Designing a nanobody against a Streptomyces flavin reductase family protein

A lysine near the end of a helix marks this site on the target, a flavin reductase family protein from an unclassified Streptomyces. Beside it lie an arginine, a short turn and several strands. The structures here are models, and every binding outcome is computed rather than measured.

Target sequence: MTSLSSGTTAAASQEELDSESGRRALRRVAAGVTVLTVNNDGLRHGTTVSAVVALSRTPLVVGVCLRASSTFTAMVRKAGVFSVNVLNDQQGHLARQFAAPGRSHGDAQFEGVEWTADALTGAPLIGGSLAHLACALSDCRQIGDHDLLTADVLDGEPGSGSPLLTFAGRLHPEGVPDLGASTRAGQSARTTN

Starting nanobody: QVQLVESGGGSVQAGGSLRLSCAASGRTDDTFAMAWFRQAPGKERENVAVIYGGSGFAYYAESVKGRFTISRDNAKNTVYLQMNSLKPEDTAVYYCAANEYPRGRPYDPENYDYWGQGTQVTVSS

Modelled complex:
Amino acid sequence: MTSLSSGTTAAASQEELDSESGRRALRRVAAGVTVLTVNNDGLRHGTTVSAVVALSRTPLVVGVCLRASSTFTAMVRKAGVFSVNVLNDQQGHLARQFAAPGRSHGDAQFEGVEWTADALTGAPLIGGSLAHLACALSDCRQIGDHDLLTADVLDGEPGSGSPLLTFAGRLHPEGVPDLGASTRAGQSARTTN
Amino acid sequence: QVQLVESGGGSVQAGGSLRLSCAASGRTDDTFAMAWFRQAPGKERENVAVIYGGSGFAYYAESVKGRFTISRDNAKNTVYLQMNSLKPEDTAVYYCAANEYPRGRPYDPENYDYWGQGTQVTVSS
């Protein structure tokens, strides 16, 4: 447990801790990487987000956060449904592609990307993804500089492979070792970075 | 603002079919979802089906899945409910509803801003 010293003299001011050290600490929370996709009457769009959060198991509900005024949010508020593509560790280039600020609009975003239409949402399902979810938007609320979208999970398909991870602002394609396996030399040699 | 007018209700024998229509007028380009609800005597109003404007994705109550189909004709600003294999328990007043933005679950009547006056459907055995 963190020792909360009563010593305000040893810590940065409360405002400094709330604005800067908190942001640094948050970057230490590892997350998966996803591409959200939507099809709004034939117009398609994709955007990279760090993770999808499970909010409820019964009914199955997820949350995603996007910057306020995201094009994706505007489109899904019309379409009502969207798809989640959980990226595998070989898909870091797609994570960058769908995060690029000046990326093409519409179908041009998906040039060079293998995808098929989600039977439920019509949105692109990126080939080779670690998992897919079909989602129906239920609520959209602004929280600070982001929008929280909550959605019912209509269906899902798990894939195989290792996850693409984000940690400390960087993408990590190495996967996640099984902690139950005896992985002596490889893990010991790479335990700190 | 959106105004909704239902039509197509009536009486039919069990096993029969009816098609309800909901004509929308006003600022219909602003709707997020449109839905059919129903209320039988002595019961609370319940969702029957929802259709999302941009995708055409449809949600159905379990009791009507496979028998009812919701659809939308954007050129006419009209939403339809095709009701097949009707049963006496489908007897109710059917209401069309719409909202402008997502603000909760689509099967909750509290999340809809606009309502029609309702149309009676009666299914006799």
């Amino acid at each position: 447990m963190t020792s909360l010293s009563s010593g305000t003299t040893a810590a940065a001011s409360q405002e400094e801790l709330d604005s800067e050290s908190g942001r640094r600490a948050l970057r230490r929370v590892a997350a998966g990487v996803t591409v959200l996709t939507v099809n709004n009457d034939g117009l398609r769009h994709g955007t990279t987000v760090s993770a999808v959060v499970a909010l409820s198991r019964t009914p199955l509900v997820v949350g995603v956060c996007l910057r306020a005024s995201s094009t994706f949010t505007a489109m899904v508020r019309k379409a009502g449904v969207f798809s989640v593509n959980v990226l595998n560790d070989q898909q870091g280039h797609l994570a960058r592609q769908f995060a690029a600020p000046g990326r093409s609009h519409g179908d041009a975003q998906f040039e060079g990307v293998e995808w098929t239409a989600d039977a439920l949402t019509g949105a692109p399902l990126i080939g080779g993804s670690l998992a897919h979810l079909a989602c129906a938007l239920s609520d959209c609320r602004q929280i600070g500089d982001h929008d929280l979208l909550t959605a019912d999970v209509l269906d899902g398909e798990p894939g195989s492979g290792s996850p693409l991870l984000t940690f400390a602002g960087r993408l990590h394609p190495e996967g996640v070792p099984d902690l139950g396996a005896s992985t002596r030399a490889g893990q010991s040699a790479r335990t700190t970075n | 603002q959106v105004q909704l007018v239902e039509s197509g209700g009536g009486s039919v024998q069990a096993g029969g079919s009816l098609r309800l229509s909901c004509a929308a007028s006003g600022r219909t380009d602003d709707t997020f979802a449109m839905a059919w609800f129903r209320q039988a005597p002595g019961k609370e109003r319940e969702n029957v089906a929802v259709i999302y404007g941009g995708s055409g994705f449809a949600y159905y109550a379990e009791s009507v899945k496979g028998r009812f189909t919701i659809s939308r004709d954007n050129a006419k600003n009209t939403v339809y409910l095709q009701m097949n294999s009707l049963k006496p328990e489908d007897t109710a007043v059917y209401y069309c509803a719409a909202n402008e933005y997502p603000r909760g679950r689509p099967y909750d009547p509290e999340n809809y801003d606009y309502w029609g006056q309702g149309t009676q459907v009666t299914v006799s055995s």

Numbering runs sequentially along each chain, not by an antibody scheme. Mutations are always in the binder, and target residues are identified as such. At the outset, the binder's CDR2 hydrogen-bonds to that lysine, target K78, while CDR1 and CDR3 both touch target L137. This design is the first lead.

1. How does Y52N/Y101F/P102V/G104L rate as a change to the binder? It is predicted to be harmful. In the lead, Y52 in CDR2 rests on target G80. In CDR3, Y101 grazes target R77, P102 lies against target L137, and G104 shares a backbone hydrogen bond with target S138. The variant has no reliable pose, so its contacts cannot show which mutation is responsible.

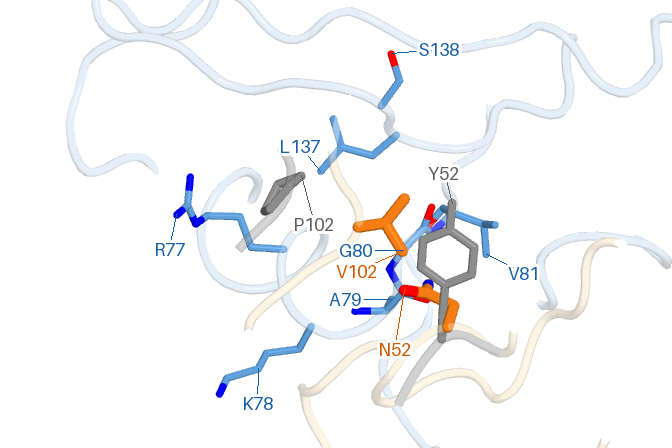
P102V and Y52N overlaid on the earlier pose near target G80 and L137, with old side chains gray, new ones orange and target residues blue. The close-ups each come from a single predicted structure, whose polar contacts are dashed; the description keeps to bonds found in a majority of the models.

2. What is the likely effect of Y52F/G53L/P106V? Likely a gain in binding. Without the hydroxyl, F52 spreads its contact from target G80 to A79 and V81, a nonpolar patch that plausibly suits it. L53 only brushes target K78, and position 106 still has no steady contact. Framework R72 gains a salt bridge to target D41 and P102 reaches target D139, although S55 loses a backbone hydrogen bond to target A79. This design becomes the current lead.

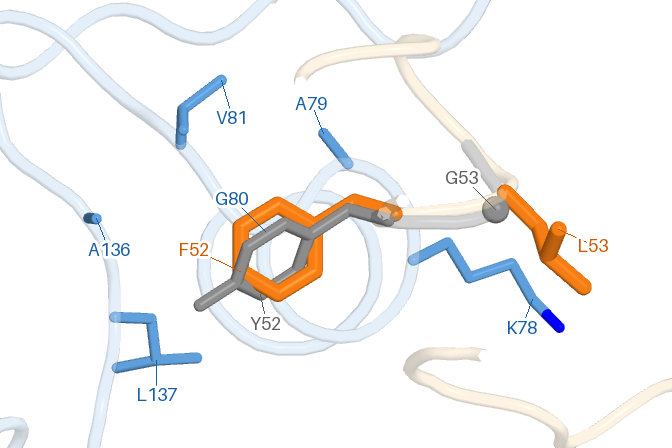
Y52F and G53L beside target K78, A79, G80 and V81.

3. Would D29E/F57L/Y59F outcompete the current lead? No, it is predicted to lose badly. In the lead, the backbone of D29 in CDR1 bonds to target K78. In CDR2, F57 covers target V81, L120 and L154, and Y59 touches target A136. The variant cannot be placed with confidence. Leucine may be too small to cover that hydrophobic patch.

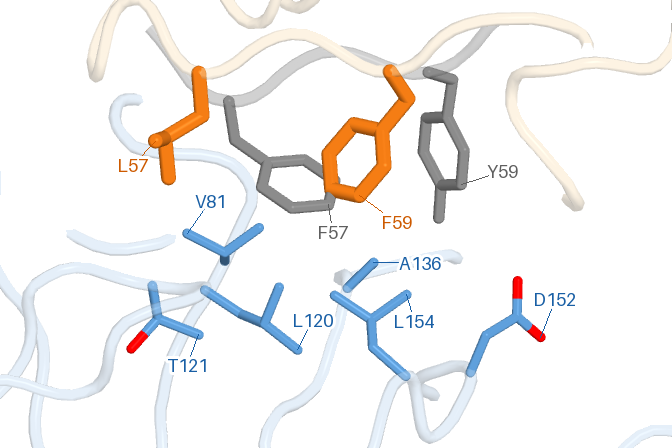
F57L and Y59F near target V81, L120, A136 and L154.

4. Is G54T/F57I/P102V at least as good as the current lead? No, it is expected to fall far short. G54 makes backbone hydrogen bonds with target D41 and K78, a close approach that may leave no room for threonine. The design also replaces the F57 ring and P102, which contacts target R77, L137, D139 and C140. No convincing pose emerges.

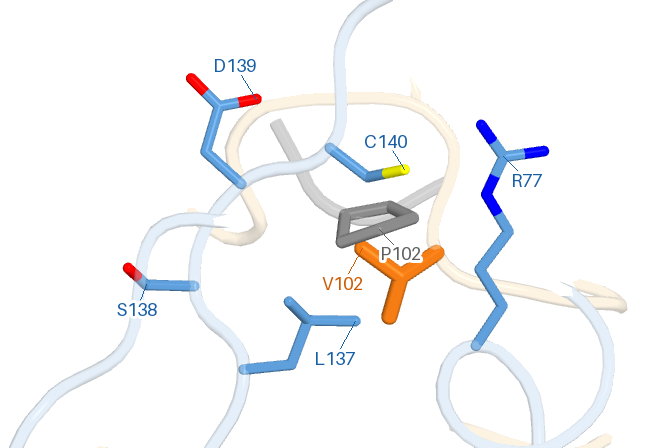
P102V beside target R77, L137, D139 and C140.

5. After F32E/F52L/S55E, how well does the nanobody bind? Probably much less well, and its position is uncertain. In the lead, F32 leans on target R77, G80 and L137, F52 covers the target's A79–V81 stretch, and S55 bonds to the target A79 backbone. Losing two rings and burying new charges could both be costly.

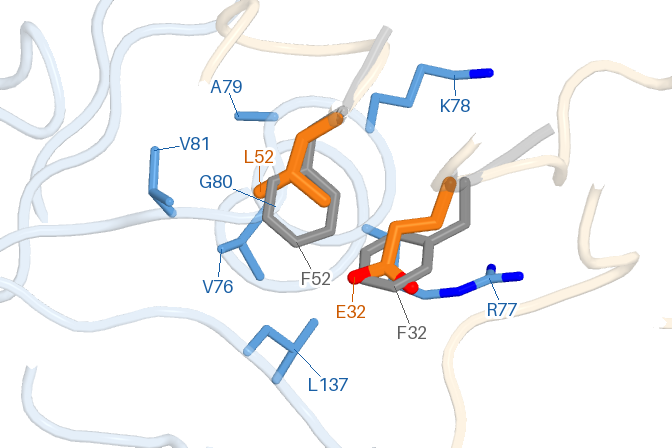
F52L and F32E overlaid on the earlier pose near target R77, A79, G80 and L137.

6. Is binding preserved in F32N/A58P/R105L? It is predicted to be preserved and improved. The pose shifts, and the smaller, polar N32 sits against target R77 and K78, leaving G80 and L137. L105 gives up the arginine's salt bridge to target D152 and rests on D139, while P58 makes no lasting contact. F52 trades target V81 for K78, F57 reaches target A136, and Y59 bonds to the A136 backbone. P102 leaves target L137 and D139. The gain may come from this overall reseating, and the design becomes the current lead.

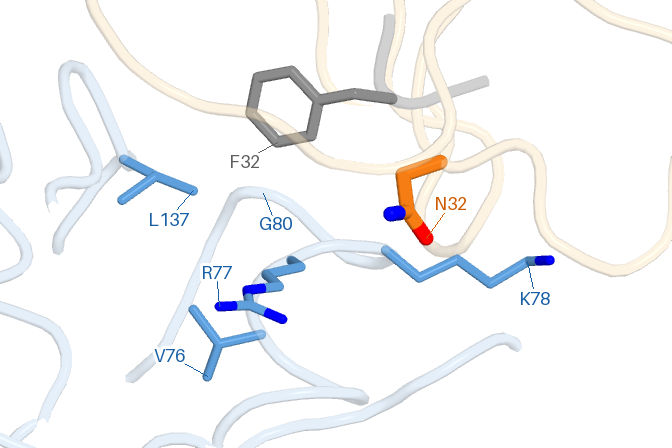
F32N beside target R77, K78, G80 and L137.

7. How does R103N/G104S/L105N rate? It is most likely very harmful. In the lead's CDR3, R103 skims target C140, G104 pairs with the C140 backbone, and L105 touches target D139. The variant finds no dependable pose. Glycine may allow a backbone shape that this strand pairing needs.

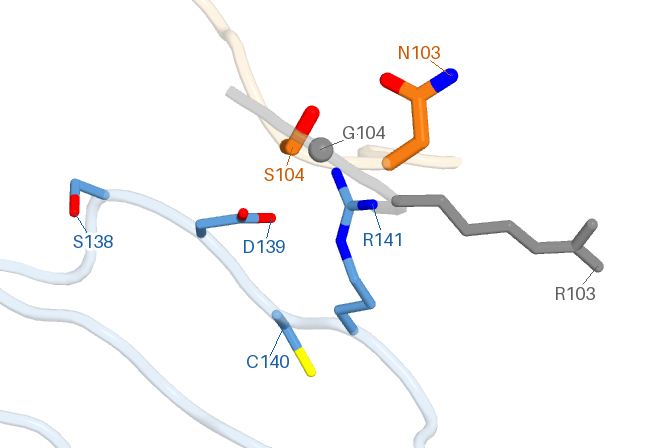
G104S and R103N along target S138 to R141.

8. What should we expect from T31I/N32F/F52Y/Y107D? Likely a large loss in binding. In the lead, the T31 backbone bonds to target K78, N32 meets target R77 and K78, F52 lies across target K78–G80, and Y107 has no steady partner. No clear pose results. F32 and Y52 both served in the starting design, so any poor fit probably depends on the shifted pose or the accompanying mutations.

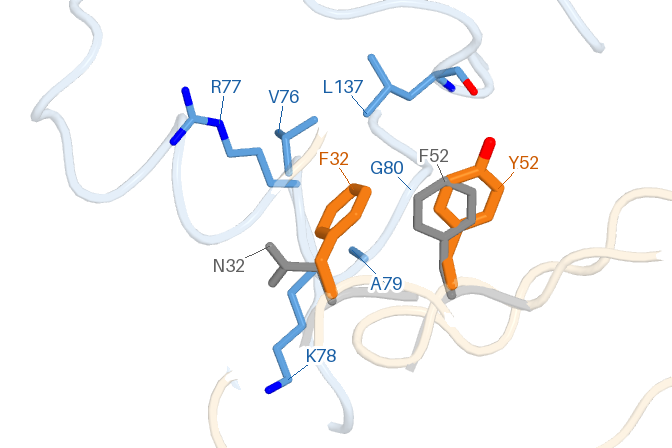
F52Y and N32F overlaid on the earlier pose near target R77 to G80.

9. Would T31I/F52Y/G54R/Y59F outcompete the current lead? No, it would probably lose by a wide margin, and it cannot be docked reliably. Alongside the changes at 31 and 52, it puts a long side chain where G54 meets the target backbone. It also removes the Y59 hydroxyl, which in the lead bonds to the backbone of target A136 and L137.

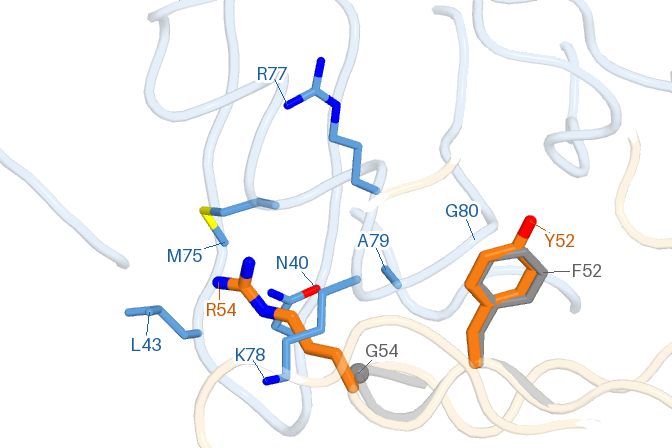
F52Y and G54R overlaid on the earlier pose near target N40, K78 and G80.

10. Does T31I/E100D/Y101Q/P102S match the current lead? Yes, and it is predicted to surpass it by far. I31 keeps the backbone bond to target K78. Positions 100 and 101 had no steady contact, but D100 now grazes target R77 and the Q101 backbone bonds to it. S102 exchanges proline's packing for another backbone bond to that arginine. R103 also settles against target R77 despite their like charges, and framework K76 forms a salt bridge with target D41. The CDR3 changes may turn backbone carbonyls toward the arginine, though no single mutation can be credited. This design becomes the current lead.

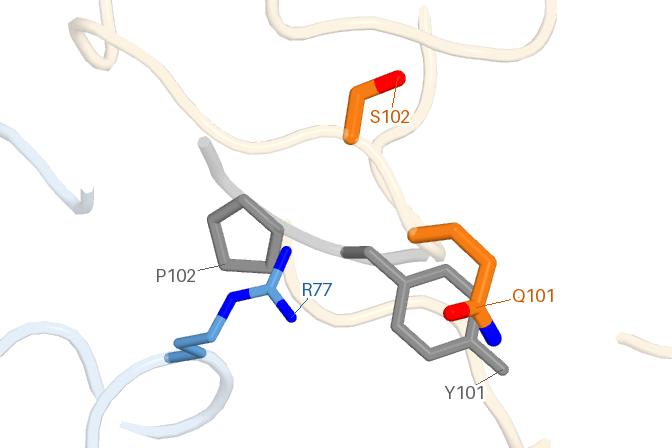
P102S and Y101Q beside target R77, with the old binder overlaid on the new pose.

11. After N32Y/F52Y/G54K, how well does the nanobody bind? Probably far worse, with no trustworthy pose. In the lead, N32, F52 and G54 all meet target K78. Each replacement is larger, so crowding around that lysine is a plausible cause.

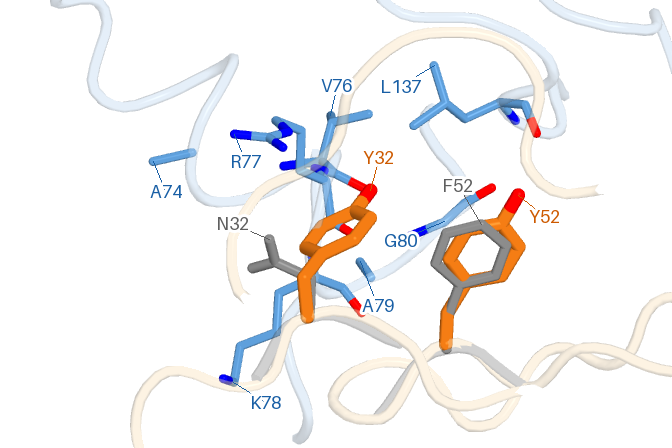
F52Y and N32Y overlaid on the earlier pose near target R77, K78 and G80.

12. Is binding preserved in I31D/Y59K/S102W? No, it is predicted to drop sharply. D31 loses the backbone bond to target K78. K59 still bonds to the target L137 backbone but lacks tyrosine's packing and its bonds to target A136 and D152. W102 keeps its backbone bond to target R77, adds another bond there, and spreads over target R77, L137, D139 and C140. However, Q101 and R103 lose their bond and packing with R77. The tryptophan's added contacts apparently do not repay these losses.

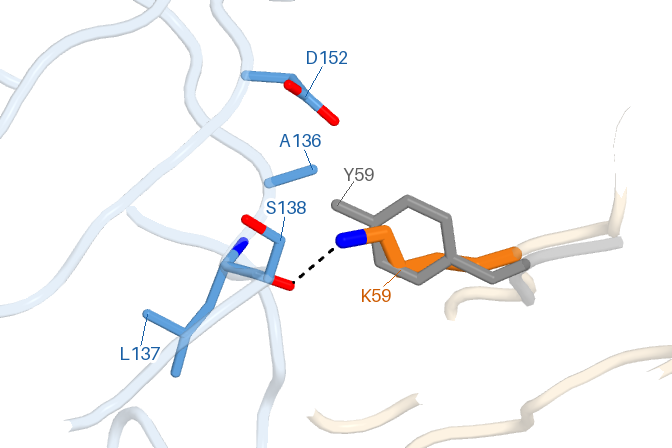
Y59K beside target A136, L137 and D152.

13. How does F52L/G54H/R103Q/G104N rate? It is most likely very damaging, and the placement is unreliable. It replaces the F52 ring and both glycines that pair with target backbone. Neutral Q103 would relieve the like-charge pairing with target R77, but cannot keep the salt bridge that R103 makes to target D147.

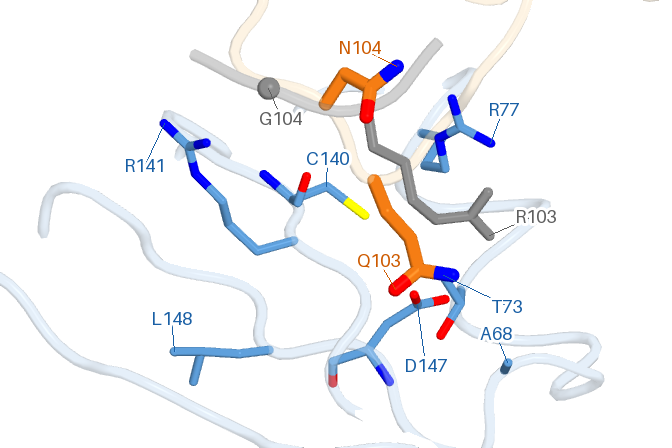
R103Q and G104N overlaid on the earlier pose near target R77, C140 and D147.

14. What is the likely effect of D30Q/F52V/Y59H? Likely a steep loss. D30 only skirts target K78, so the other mutations are stronger suspects. Valine offers less surface to target K78–G80 than F52 does, and histidine may not reach Y59's partners, target A136, L137 and D152. With no settled pose, this remains an inference.

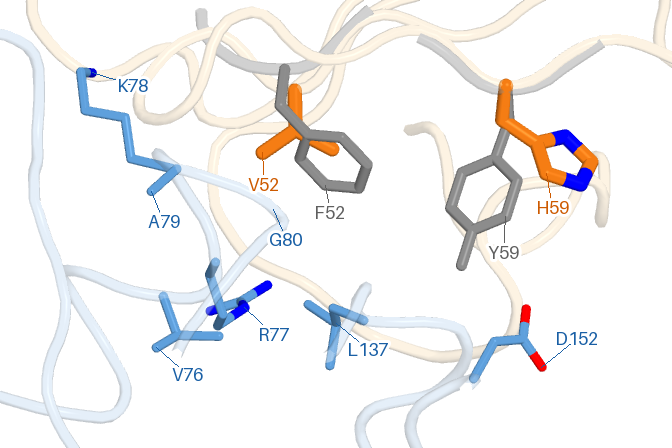
Y59H and F52V overlaid on the earlier pose near target G80, L137 and D152.

15. Would D29R/S55G/F57N outcompete the current lead? No, it is expected to lose heavily and has no well-defined pose. R29 brings positive charge near target K78, where the D29 backbone bonds. G55 lacks the hydroxyl that bonds to target A79, and N57 is a polar substitute for the ring covering target V81, A136 and L154.

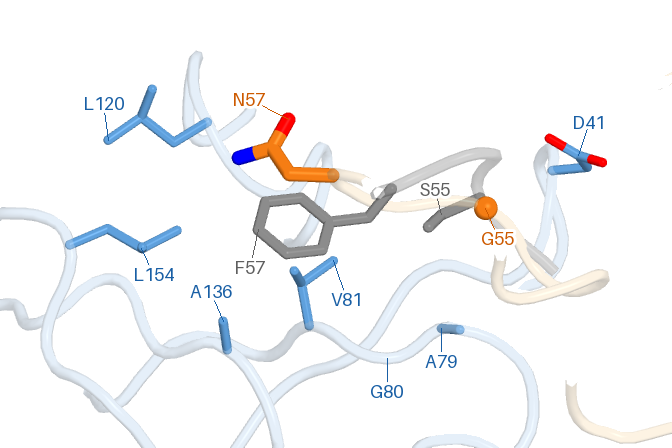
F57N and S55G overlaid on the earlier pose near target A79, V81 and L154.

The best design overall is design 10, which carries forward the mutations of designs 2 and 6. It is predicted to bind far better than the start, with a confidently modeled interface.

Final nanobody: QVQLVESGGGSVQAGGSLRLSCAASGRTDDINAMAWFRQAPGKERENVAVIFLGSGFPYYAESVKGRFTISRDNAKNTVYLQMNSLKPEDTAVYYCAANDQSRGLVYDPENYDYWGQGTQVTVSS

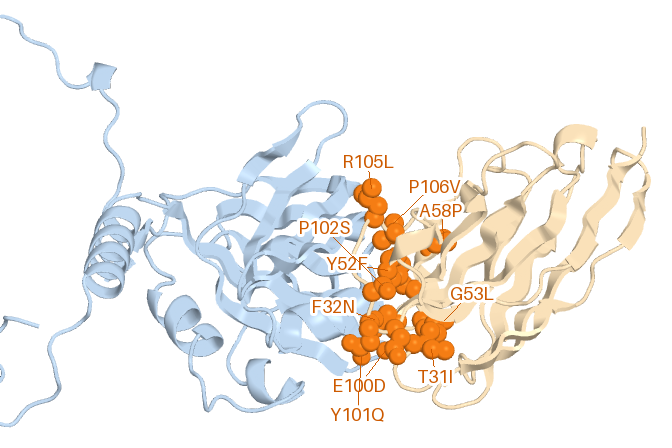
The final complex, with the target pale blue, the binder pale orange and side chains that differ from the start as orange spheres.

What does this target want? The predictions favor a binder that surrounds target R77 and K78 with backbone hydrogen bonds, from positions 101 and 102 to the arginine and from 29, 31, 53 and 54 to the lysine. Small polar side chains suit 32, 55 and 102. Phenylalanine at 52 covers target K78–G80, and at 57 it covers the hydrophobic V81, A136 and L154. Tyrosine at 59 supplies both packing and hydrogen bonds. The backbone of binder residues 104–106 follows target S138–C140, while R72 and K76 pair with target D41, and R103 with target D147.

The predictions argue against adding side chains at G54 or G104, replacing the rings at 52, 57 and 59, or putting bulk back at 32 in the final pose. Because mutations always came in groups, these are recurring patterns rather than isolated effects.